The target is phosphoserine phosphatase from Methanosarcina siciliae, in a sequence that may cover only one domain. The site is a helical stretch where small and hydrophobic side chains lie among charged ones, and the binder is a 124-residue nanobody. Every structure and outcome here is computed, and none has been measured in an experiment.

Target sequence: MRNIELASQLVAAQAEKNEIKNSLKTDSGNQEIILKKIEKMTNTINEKSEAVDSIPEGLTATEVAVVRIARQDEIERIKLEKQRLRDLLGVE

Starting nanobody: QVQLQESGGGLVQAGGSLRLSCAASGRTFSLNFNGWFRQAPGKEREFVAAVIVRSRRIYYADSVKGRFTISRDNAKNTVFLQMNSLKPEDTAVYYCAGAEFDLDSEIVSLLFYWGKGTQVTVSS

A model of the two together, with the target as the first chain:
């Protein structure tokens, strides 16, 4: 067996190599595609934020609370992915 | 299919602290939501704090932000509520809650599981 330490080092090196490759593939065309994704995510966040309060009639206060929190959590997921894309491009 | 058991309630002076625990058993993998609600006499049950189970993100009611901390031990399916800087208005029965929900369908579906509640009384 190549020892477990060597296998772990290989996996880490491959992960680093893949990260470098992704950085080098960023160009103006890829940047425009990513920027459009960011704009769409912004619009989706705004739409879902407006809909947080659009809860079906007939729910109890506790049901309303869970639905609002679940929708907030979905929005937070999209915001985090949007921020990851902005970080990739080095924009604000 | 999910059973919830609270512990840790009691009487405490204003400014004091209490730690609540809630152990979940049964088909706990189906929960999307695990947290705490409370109910003061003559009032409706209100949200306090929760963890969205898969994302592990935490949510608080505005009235408790900065004073209460929720945490979860996933290995034991146990959620905790650390309550600091307690005020008389925090006096209530505290209920552990679990919920299954599906927001991907046209119809929101919710299934709640409730503990029996534990009394928290904050004296002034």
């Amino acid at each position: 067996m190549r020892n477990i330490e060597l296998a772990s080092q290989l996996v880490a090196a491959q992960a680093e190599k893949n990260e470098i490759k992704n950085s080098l593939k960023t160009d103006s065309g890829n940047q425009e595609i990513i920027l459009k994704k960011i704009e769409k995510m912004t619009n989706t966040i705004n739409e879902k934020s407006e809909a947080v309060d659009s809860i079906p009639e007939g729910l109890t206060a506790t049901e309303v609370a869970v639905v609002r929190i679940a929708r907030q959590d979905e929005i937070e997921r999209i915001k985090l992915e949007k921020q990851r894309l902005r970080d990739l491009l080095g924009v604000e | 299919q999910v059973q919830l058991q609270e512990s840790g309630g009691g009487l405490v002076q204003a400014g004091g602290s209490l730690r609540l625990s809630c152990a979940a058993s049964g088909r706990t993998f189906s929960l999307n939501f695990n947290g705490w609600f409370r109910q003061a006499p003559g009032k409706e049950r209100e949200f306090v704090a929760a963890v969205i189970v898969r994302s592990r993100r935490i949510y608080y009611a505005d009235s408790v932000k900065g004073r209460f901390t929720i945490s979860r031990d996933n290995a034991k399916n146990t959620v905790f509520l650390q309550m600091n800087s307690l005020k008389p208005e925090d006096t209530a029965v505290y209920y552990c809650a679990g919920a299954e929900f599906d927001l991907d369908s046209e119809i929101v579906s919710l299934l709640f599981y409730w503990g029996k509640g534990t009394q928290v009384t904050v004296s002034s």

Numbering runs sequentially along each chain and follows no antibody scheme. At the start, binder framework residues F37, R45, F47 and W114 rest against target T62, A65 and I69. CDR1 and CDR3 cover the target's V66 and its neighbours, while CDR2 gathers around the target's D73. Each mutant is built on the working design, the best one so far, and compared with it.

The first mutant swaps F to W at position 33, I to P at 52, R to N at 57 and Y to R at 59. In CDR1, F33 lies on target V66 and I69. In CDR2, I52 and Y59 contact target I69 and D73, with Y59 hydrogen-bonding to D73, and R57 forms a salt bridge with that aspartate. Against the working design, these swaps are predicted to leave a far poorer binder, with no reliable placement on the target. So much changes that no single swap can be blamed.

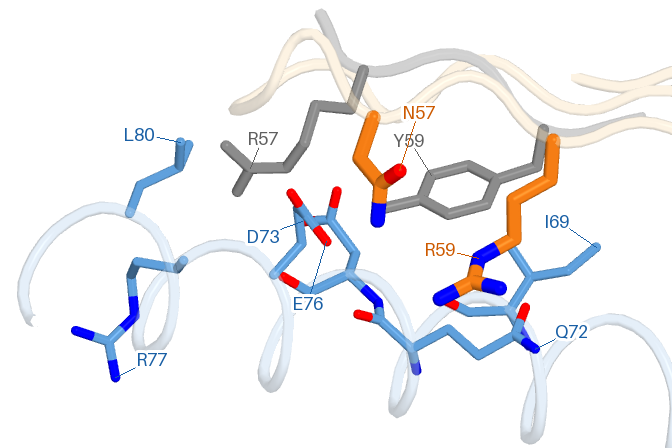
Y to R at 59 and R to N at 57, overlaid on the earlier pose near target I69, D73 and E76, with old side chains gray, new ones orange and target residues blue. Dashes in these pictures mark polar contacts in a single prediction; a bond that most other predictions lack is treated as absent in the text.

The next mutant has F to S at position 33 and R to L at 57, replacing the ring on target V66 and I69 and the arginine that spans target D73, E76 and R77. It probably binds far worse than the working design, and no dependable pose emerges. Serine likely leaves hydrophobic surface uncovered, and leucine cannot pair with a carboxylate.

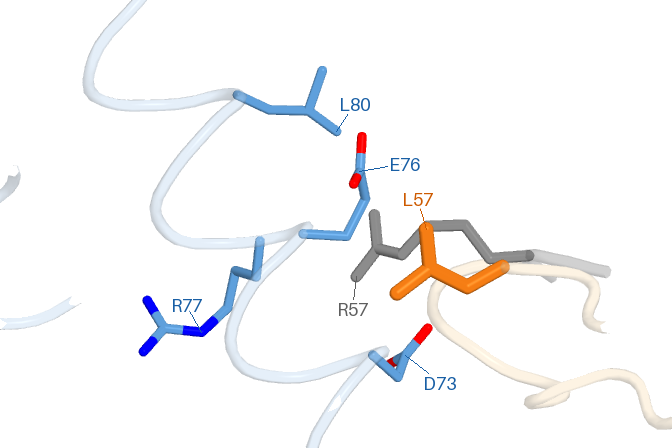
R to L at 57, overlaid on the earlier pose beside target D73, E76 and R77.

Next come R to P at position 57, Y to E at 59, A to G at 99 and F to V at 112. R57 and Y59 hold target D73. In CDR3, A99 grazes target V66, and F112 covers target T62, E63 and V66. The mutant is predicted to be a much weaker binder, and its position is uncertain. Plausibly the glutamate repels D73, while the smaller CDR3 side chains give up packing.

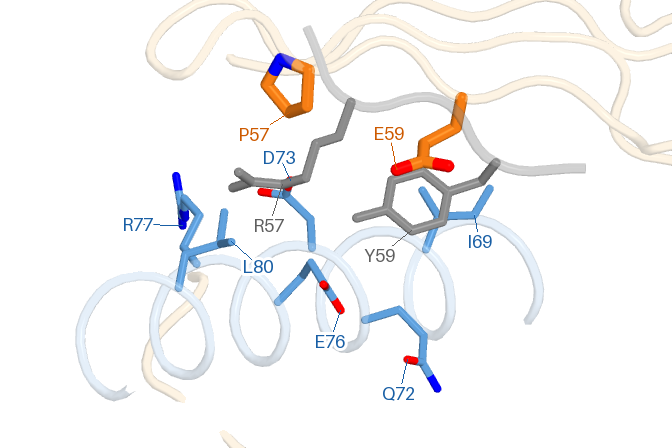
R to P at 57 and Y to E at 59, with target I69, Q72, D73 and E76.

F to A at position 33 and F to Y at 112 alter two rings that share target V66. Carrying them, the binder is expected to bind far worse than the working design, and it finds no convincing pose. Either the lost bulk at 33 or the added hydroxyl at 112 could be responsible.

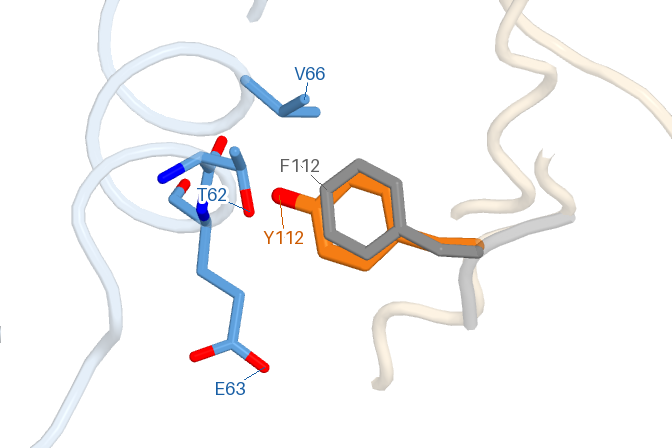
F to Y at 112, overlaid on the earlier pose near target T62, E63 and V66.

R to A at position 57 removes the salt bridge to target D73, and L to I at 110 reshapes a CDR3 residue lying across target E63, V66 and V67. Next to the working design, this mutant is predicted to bind about equally well, and it is not adopted. A57 only brushes D73, and I110 keeps just E63. The arginine thus seems dispensable, which casts suspicion on the serine at 33 in the second mutant.

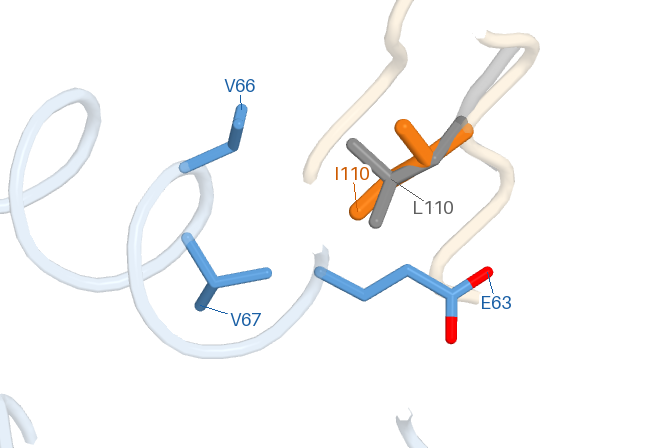
L to I at 110, with target E63, V66 and V67.

Another mutant combines F to Y at position 33, R to Q at 57 and L to I at 103. F33 covers target V66 and I69, R57 pairs with target D73, and L103 in CDR3 rests on target A70. The swaps are predicted to leave a far poorer binder, without a trustworthy pose. Since position 57 tolerates alanine, one suspect is the hydroxyl at 33, which may be costly to bury on hydrophobic surface.

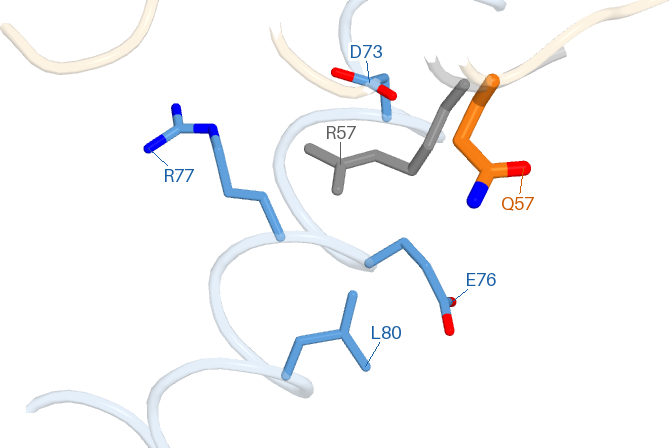
R to Q at 57, with target D73, E76 and R77.

F to Y at position 101 changes a CDR3 ring on target V66 and A70, and L to V at 110 shortens the side chain on target E63, V66 and V67. This mutant probably binds about the same, so the working design stays. The pose shifts, leaving Y101 on A70 and V110 scarcely reaching V67. Binder L103 gains contact with target R71 and a backbone hydrogen bond to target K48, but binder I52 leaves target I69 and binder D104 nears the like charge of target E74. The gains and losses may cancel.

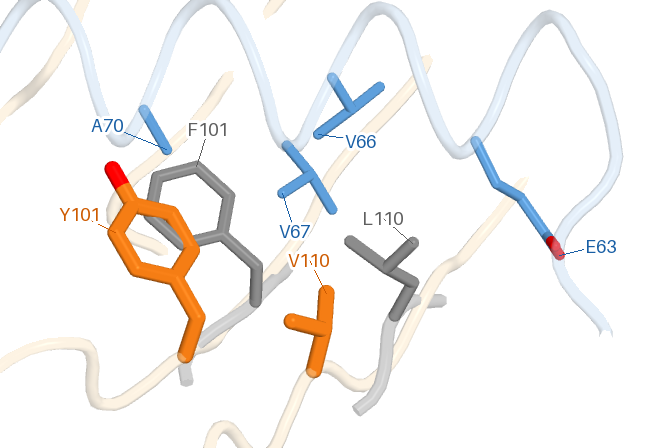
L to V at 110 and F to Y at 101, with target E63, V66, V67 and A70.

The following swaps are I to V at position 52, L to I at 103 and V to I at 108. I52 touches target I69 and D73, L103 touches target A70, and V108 in CDR3 just skims target V67 and R71. The mutant is predicted to be a stronger binder and becomes the working design. V52 keeps only D73, I103 stays on A70, and binder R57 loses target R77. I108 now packs against target V67 and the loop residue P56. That added hydrophobic reach is a likely source of the gain, though no mutant isolates it.

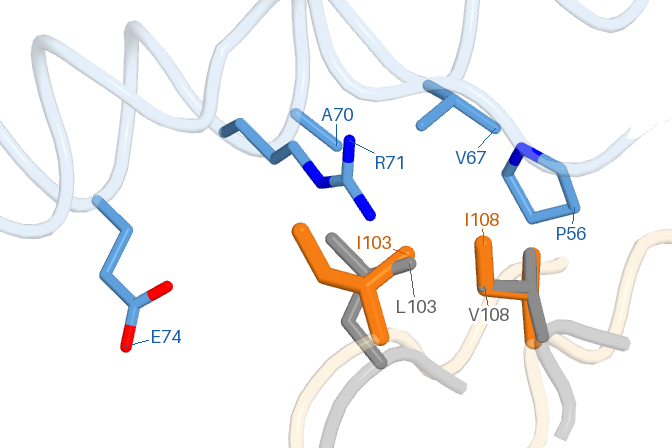
L to I at 103 and V to I at 108, with target P56, V67, A70 and R71.

I to T at position 103 makes the residue on target A70 polar, and D to E at 104 lengthens an acid that has no steady target contact. Carrying both, the binder is expected to bind worse than the working design. T103 leaves A70 and only grazes target E74, while E104 still makes no lasting contact. Lost hydrophobic packing is the simplest reading.

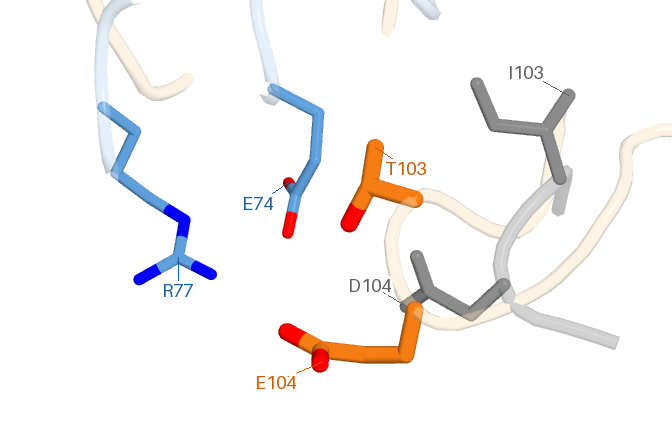
I to T at 103 and D to E at 104 near target E74 and R77, with the old binder overlaid on the new pose.

N to L at position 34 changes a CDR1 residue with no steady target contact, and A to V at 99 enlarges one that hardly reaches target V66. This mutant is predicted to bind better, and both swaps carry forward. V99 sits against V66, and binder L110 gains contact with target V67, although binder F37 loses target A65. Valine plausibly fills a gap. L34 still has no steady contact, so any contribution from it is probably indirect.

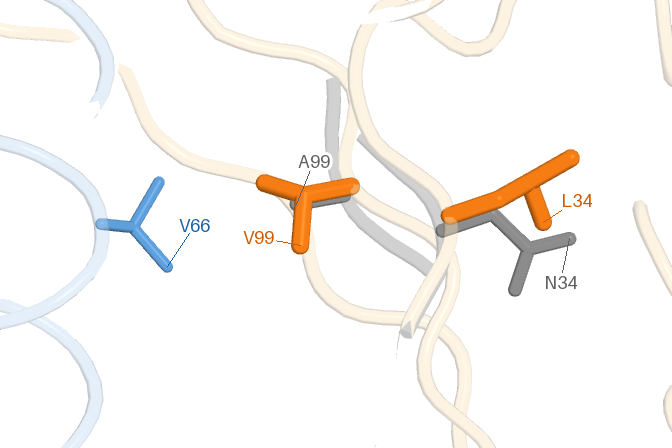
A to V at 99 and N to L at 34, with target V66.

S to P at position 55 and Y to G at 59 replace two hydroxyl-bearing residues that hydrogen-bond to target D73, and the tyrosine also lies along target I69 and Q72. The swaps are predicted to leave a far poorer binder, which cannot be placed with confidence. Neither replacement can supply those side-chain bonds, and both may distort CDR2.

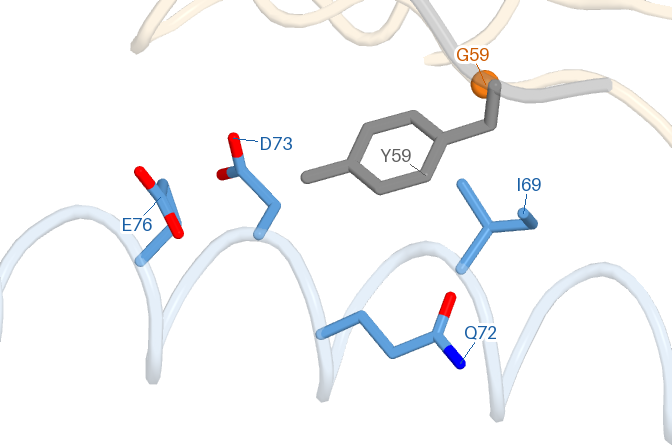
Y to G at 59, with target I69, Q72, D73 and E76.

F to Y at position 101 returns, paired with L to I at 110. Here F101 contacts target A70, and L110 contacts target E63 and V67. The mutant probably binds about the same as the working design and is set aside. Y101 adds target V66 while I110 gives up V67, apparently an even trade.

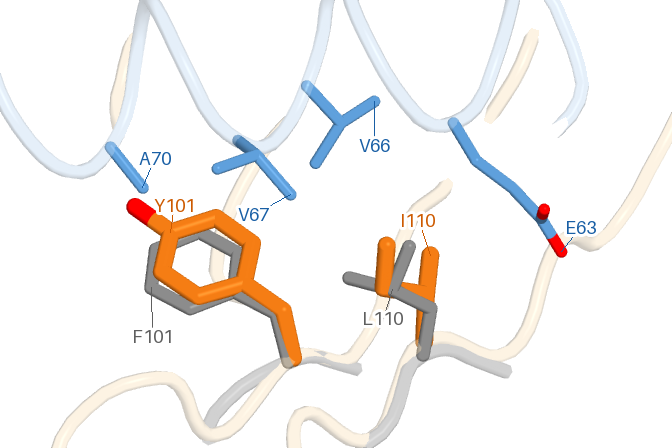
L to I at 110 and F to Y at 101, with target E63, V66, V67 and A70.

The next mutant joins F to Y at position 101 with L to E at 110 and F to Y at 112. The old side chains together cover target T62, E63, V66, V67 and A70. It is predicted to be a much weaker binder. Both tyrosines pack on the target, but E110 sits close to the like charge of E63. Binder R45, I103 and I108 lose target T62, R71 and P56, respectively. Repulsion is a likely cause, though the hydroxyl at 112 may contribute.

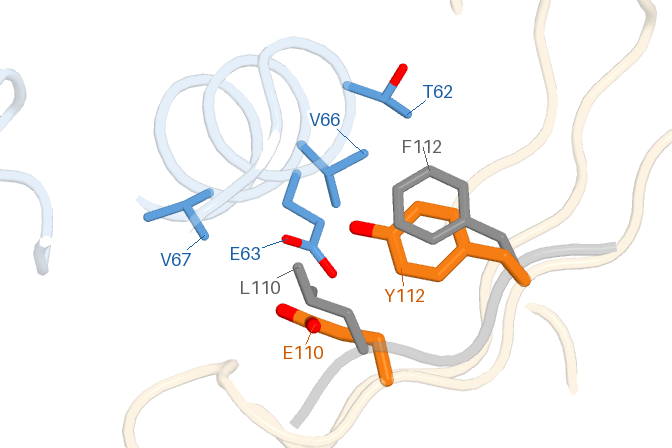
F to Y at 112 and L to E at 110 near target T62, E63, V66 and V67, with the old binder overlaid on the new pose.

Next are F to I at position 33, V to G at 52, Y to R at 59 and F to L at 112. F33 and F112 share target V66, while V52 and Y59 meet target D73. Carrying these swaps, the binder is expected to bind far worse. The pose moves, with I33 on target I69, A70 and D73, G52 hardly touching D73, and L112 on V66 alone. R59 hydrogen-bonds to target Q72 instead of D73, and binder R57 loses its salt bridge. The new contacts apparently cannot make up for the loosened hold on D73 and the missing rings.

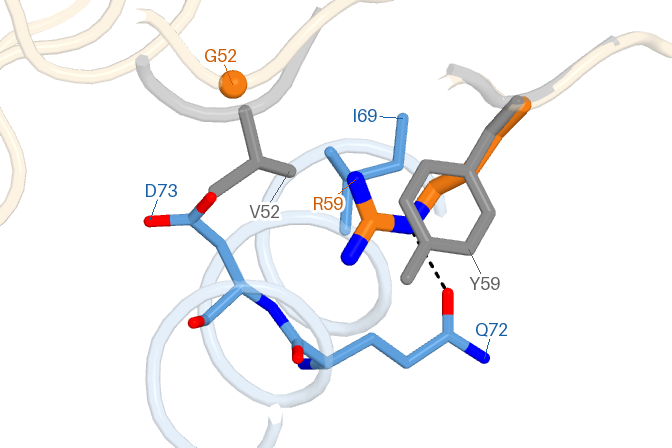
Y to R at 59 and V to G at 52 near target I69, Q72 and D73, with the old binder overlaid on the new pose.

V to K at position 52 puts a positive charge where valine meets target D73, and D to N at 104 neutralizes an acid now close to target E74. Next to the working design, this mutant is predicted to bind far worse. K52 forms a salt bridge with D73, N104 has no steady contact, and binder L110 loses target V67. The contacts do not explain so large a drop. Perhaps lysine is costly to bury where other side chains already surround D73.

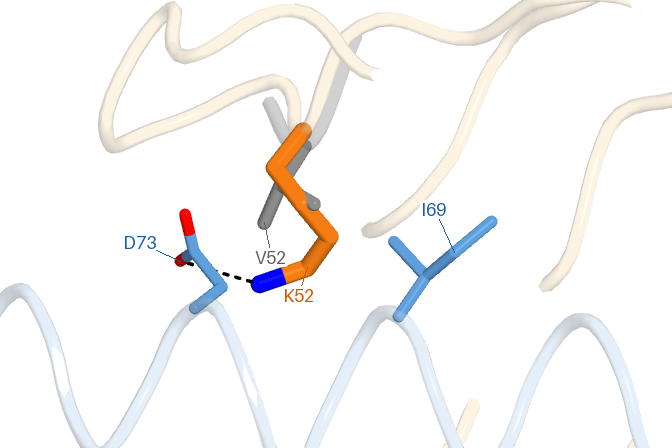
V to K at 52, with target I69 and D73.

Another mutant makes F to L at position 33, F to Y at 101, D to S at 104 and S to P at 105. F33 covers target V66 and I69, F101 touches target A70, D104 lies near target E74, and S105 has no steady contact. The swaps are predicted to leave a better binder, and all enter the working design. L33 keeps I69, and Y101 spans V66 and A70. Binder I103 moves from target A70 and R71 to V67, which binder L110 releases. Neither S104 nor P105 touches the target steadily, but they may relieve repulsion and stiffen the loop. The credit cannot be divided among the swaps.

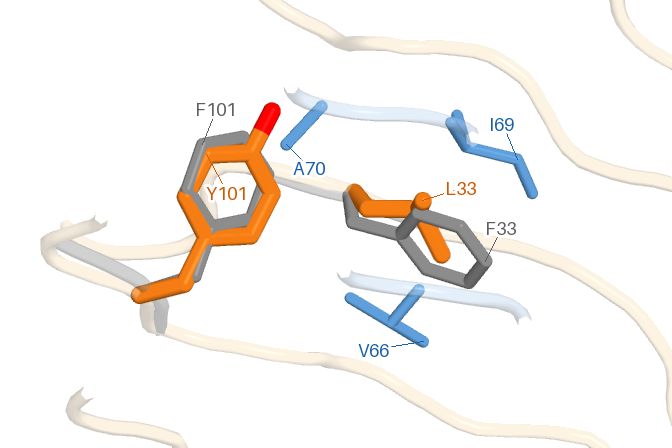
F to Y at 101 and F to L at 33, with target V66, I69 and A70.

S to N at position 55, R to N at 57 and Y to N at 59 replace the hydrogen-bond partners of target D73, while I to H at 103 changes a residue on target V67. This mutant probably binds far worse. In a shifted pose, N55 bonds to target E76, N57 skims it, N59 keeps only target I69, and H103 leaves V67. Binder R54 and Y101 take over D73, but Y101 loses target V66 and binder I108 loses target P56. The rearrangement seems to cost hydrophobic fit.

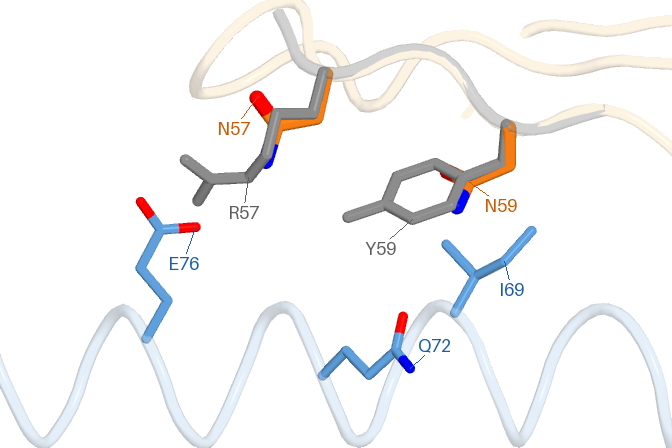
Y to N at 59 and R to N at 57 near target I69, Q72 and E76, with the old binder overlaid on the new pose.

V to I at position 99, L to R at 110 and F to Y at 112 alter the CDR3 residues on target T62, E63 and V66. The mutant is predicted to be a much weaker binder. I99 and Y112 keep their predecessors' contacts, but R110 makes no steady contact, even with the oppositely charged E63. Binder W114 gains T62, while binder R45 loses it and I103 and I108 lose target V67 and P56. Both charges tried at 110 come with tyrosine at 112, so either position could be unsettling the loop.

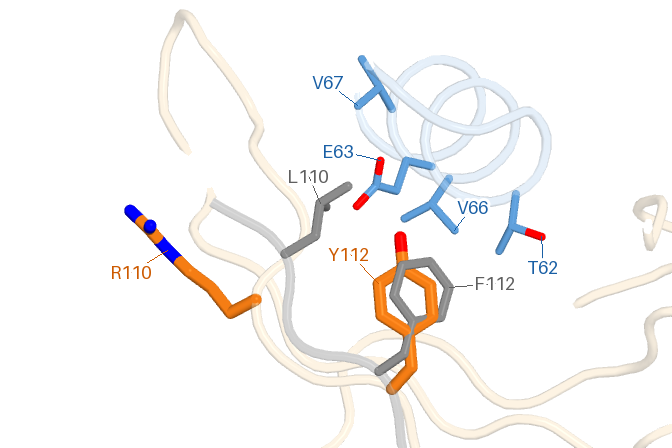
F to Y at 112 and L to R at 110, with target T62, E63, V66 and V67.

The next swaps are L to W at position 33, Y to W at 101, L to Y at 110 and F to L at 112. L33 touches target I69, and the others cover target T62, E63, V66 and A70. Carrying them, the binder is expected to bind far worse than the working design, with no credible pose. The larger rings may crowd the helix, while leucine at 112 offers less cover.

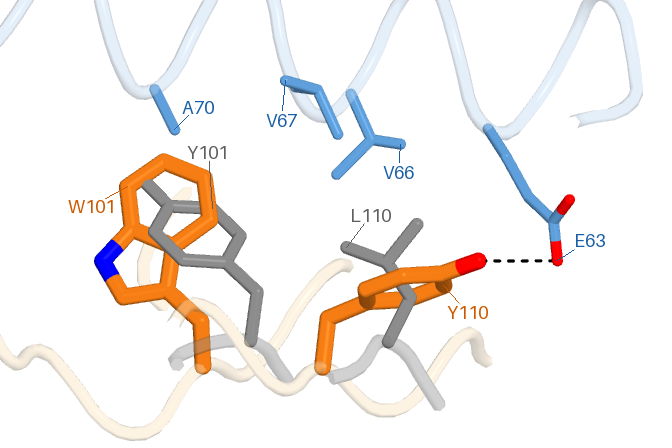
Y to W at 101 and L to Y at 110, with target E63, V66, V67 and A70.

The best design overall is the working design that carries F to L at 33, N to L at 34, I to V at 52, A to V at 99, F to Y at 101, L to I at 103, D to S at 104, S to P at 105 and V to I at 108. It is predicted to bind far better than the start, with moderate confidence in its modelled interface.

Final nanobody: QVQLQESGGGLVQAGGSLRLSCAASGRTFSLNLLGWFRQAPGKEREFVAAVVVRSRRIYYADSVKGRFTISRDNAKNTVFLQMNSLKPEDTAVYYCAGVEYDISPEIISLLFYWGKGTQVTVSS

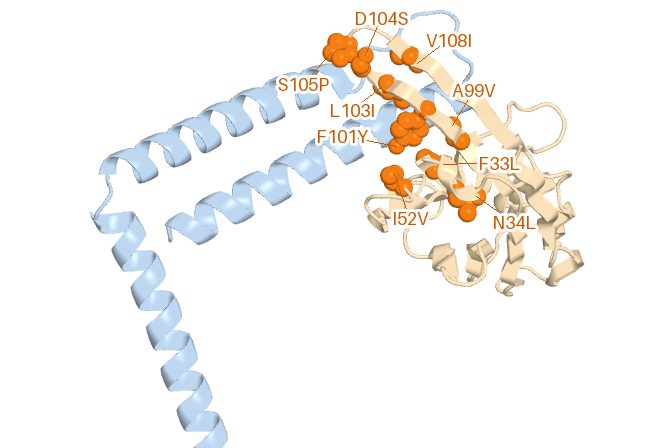
The final complex, with the target pale blue, the binder pale orange and side chains that differ from the start as orange spheres.

The predictions favor a binder that covers the target's V66, V67, I69 and A70 with well-fitted hydrophobic side chains. That means leucine or phenylalanine at binder position 33, valine at 99, tyrosine or phenylalanine at 101, and isoleucine at 103 and 108, the latter reaching target P56. Near target T62 and E63, they favor a modest aliphatic residue at 110 and phenylalanine at 112, backed by framework F37 and R45, with F47 on target A65 and I69. Target D73 is best met by the hydroxyls of binder S55 and Y59 and a small hydrophobic residue at 52, while the salt bridge from binder R57 appears optional.

The predictions disfavor mutants that put small, polar or oversized residues at 33, charges at 52 or 110, or polar residues at 103, as well as those that replace binder S55, Y59 or F112. An acid at 104, near target E74, may also be worth avoiding. Every swap is tested in combination, so these preferences remain inferences about individual positions.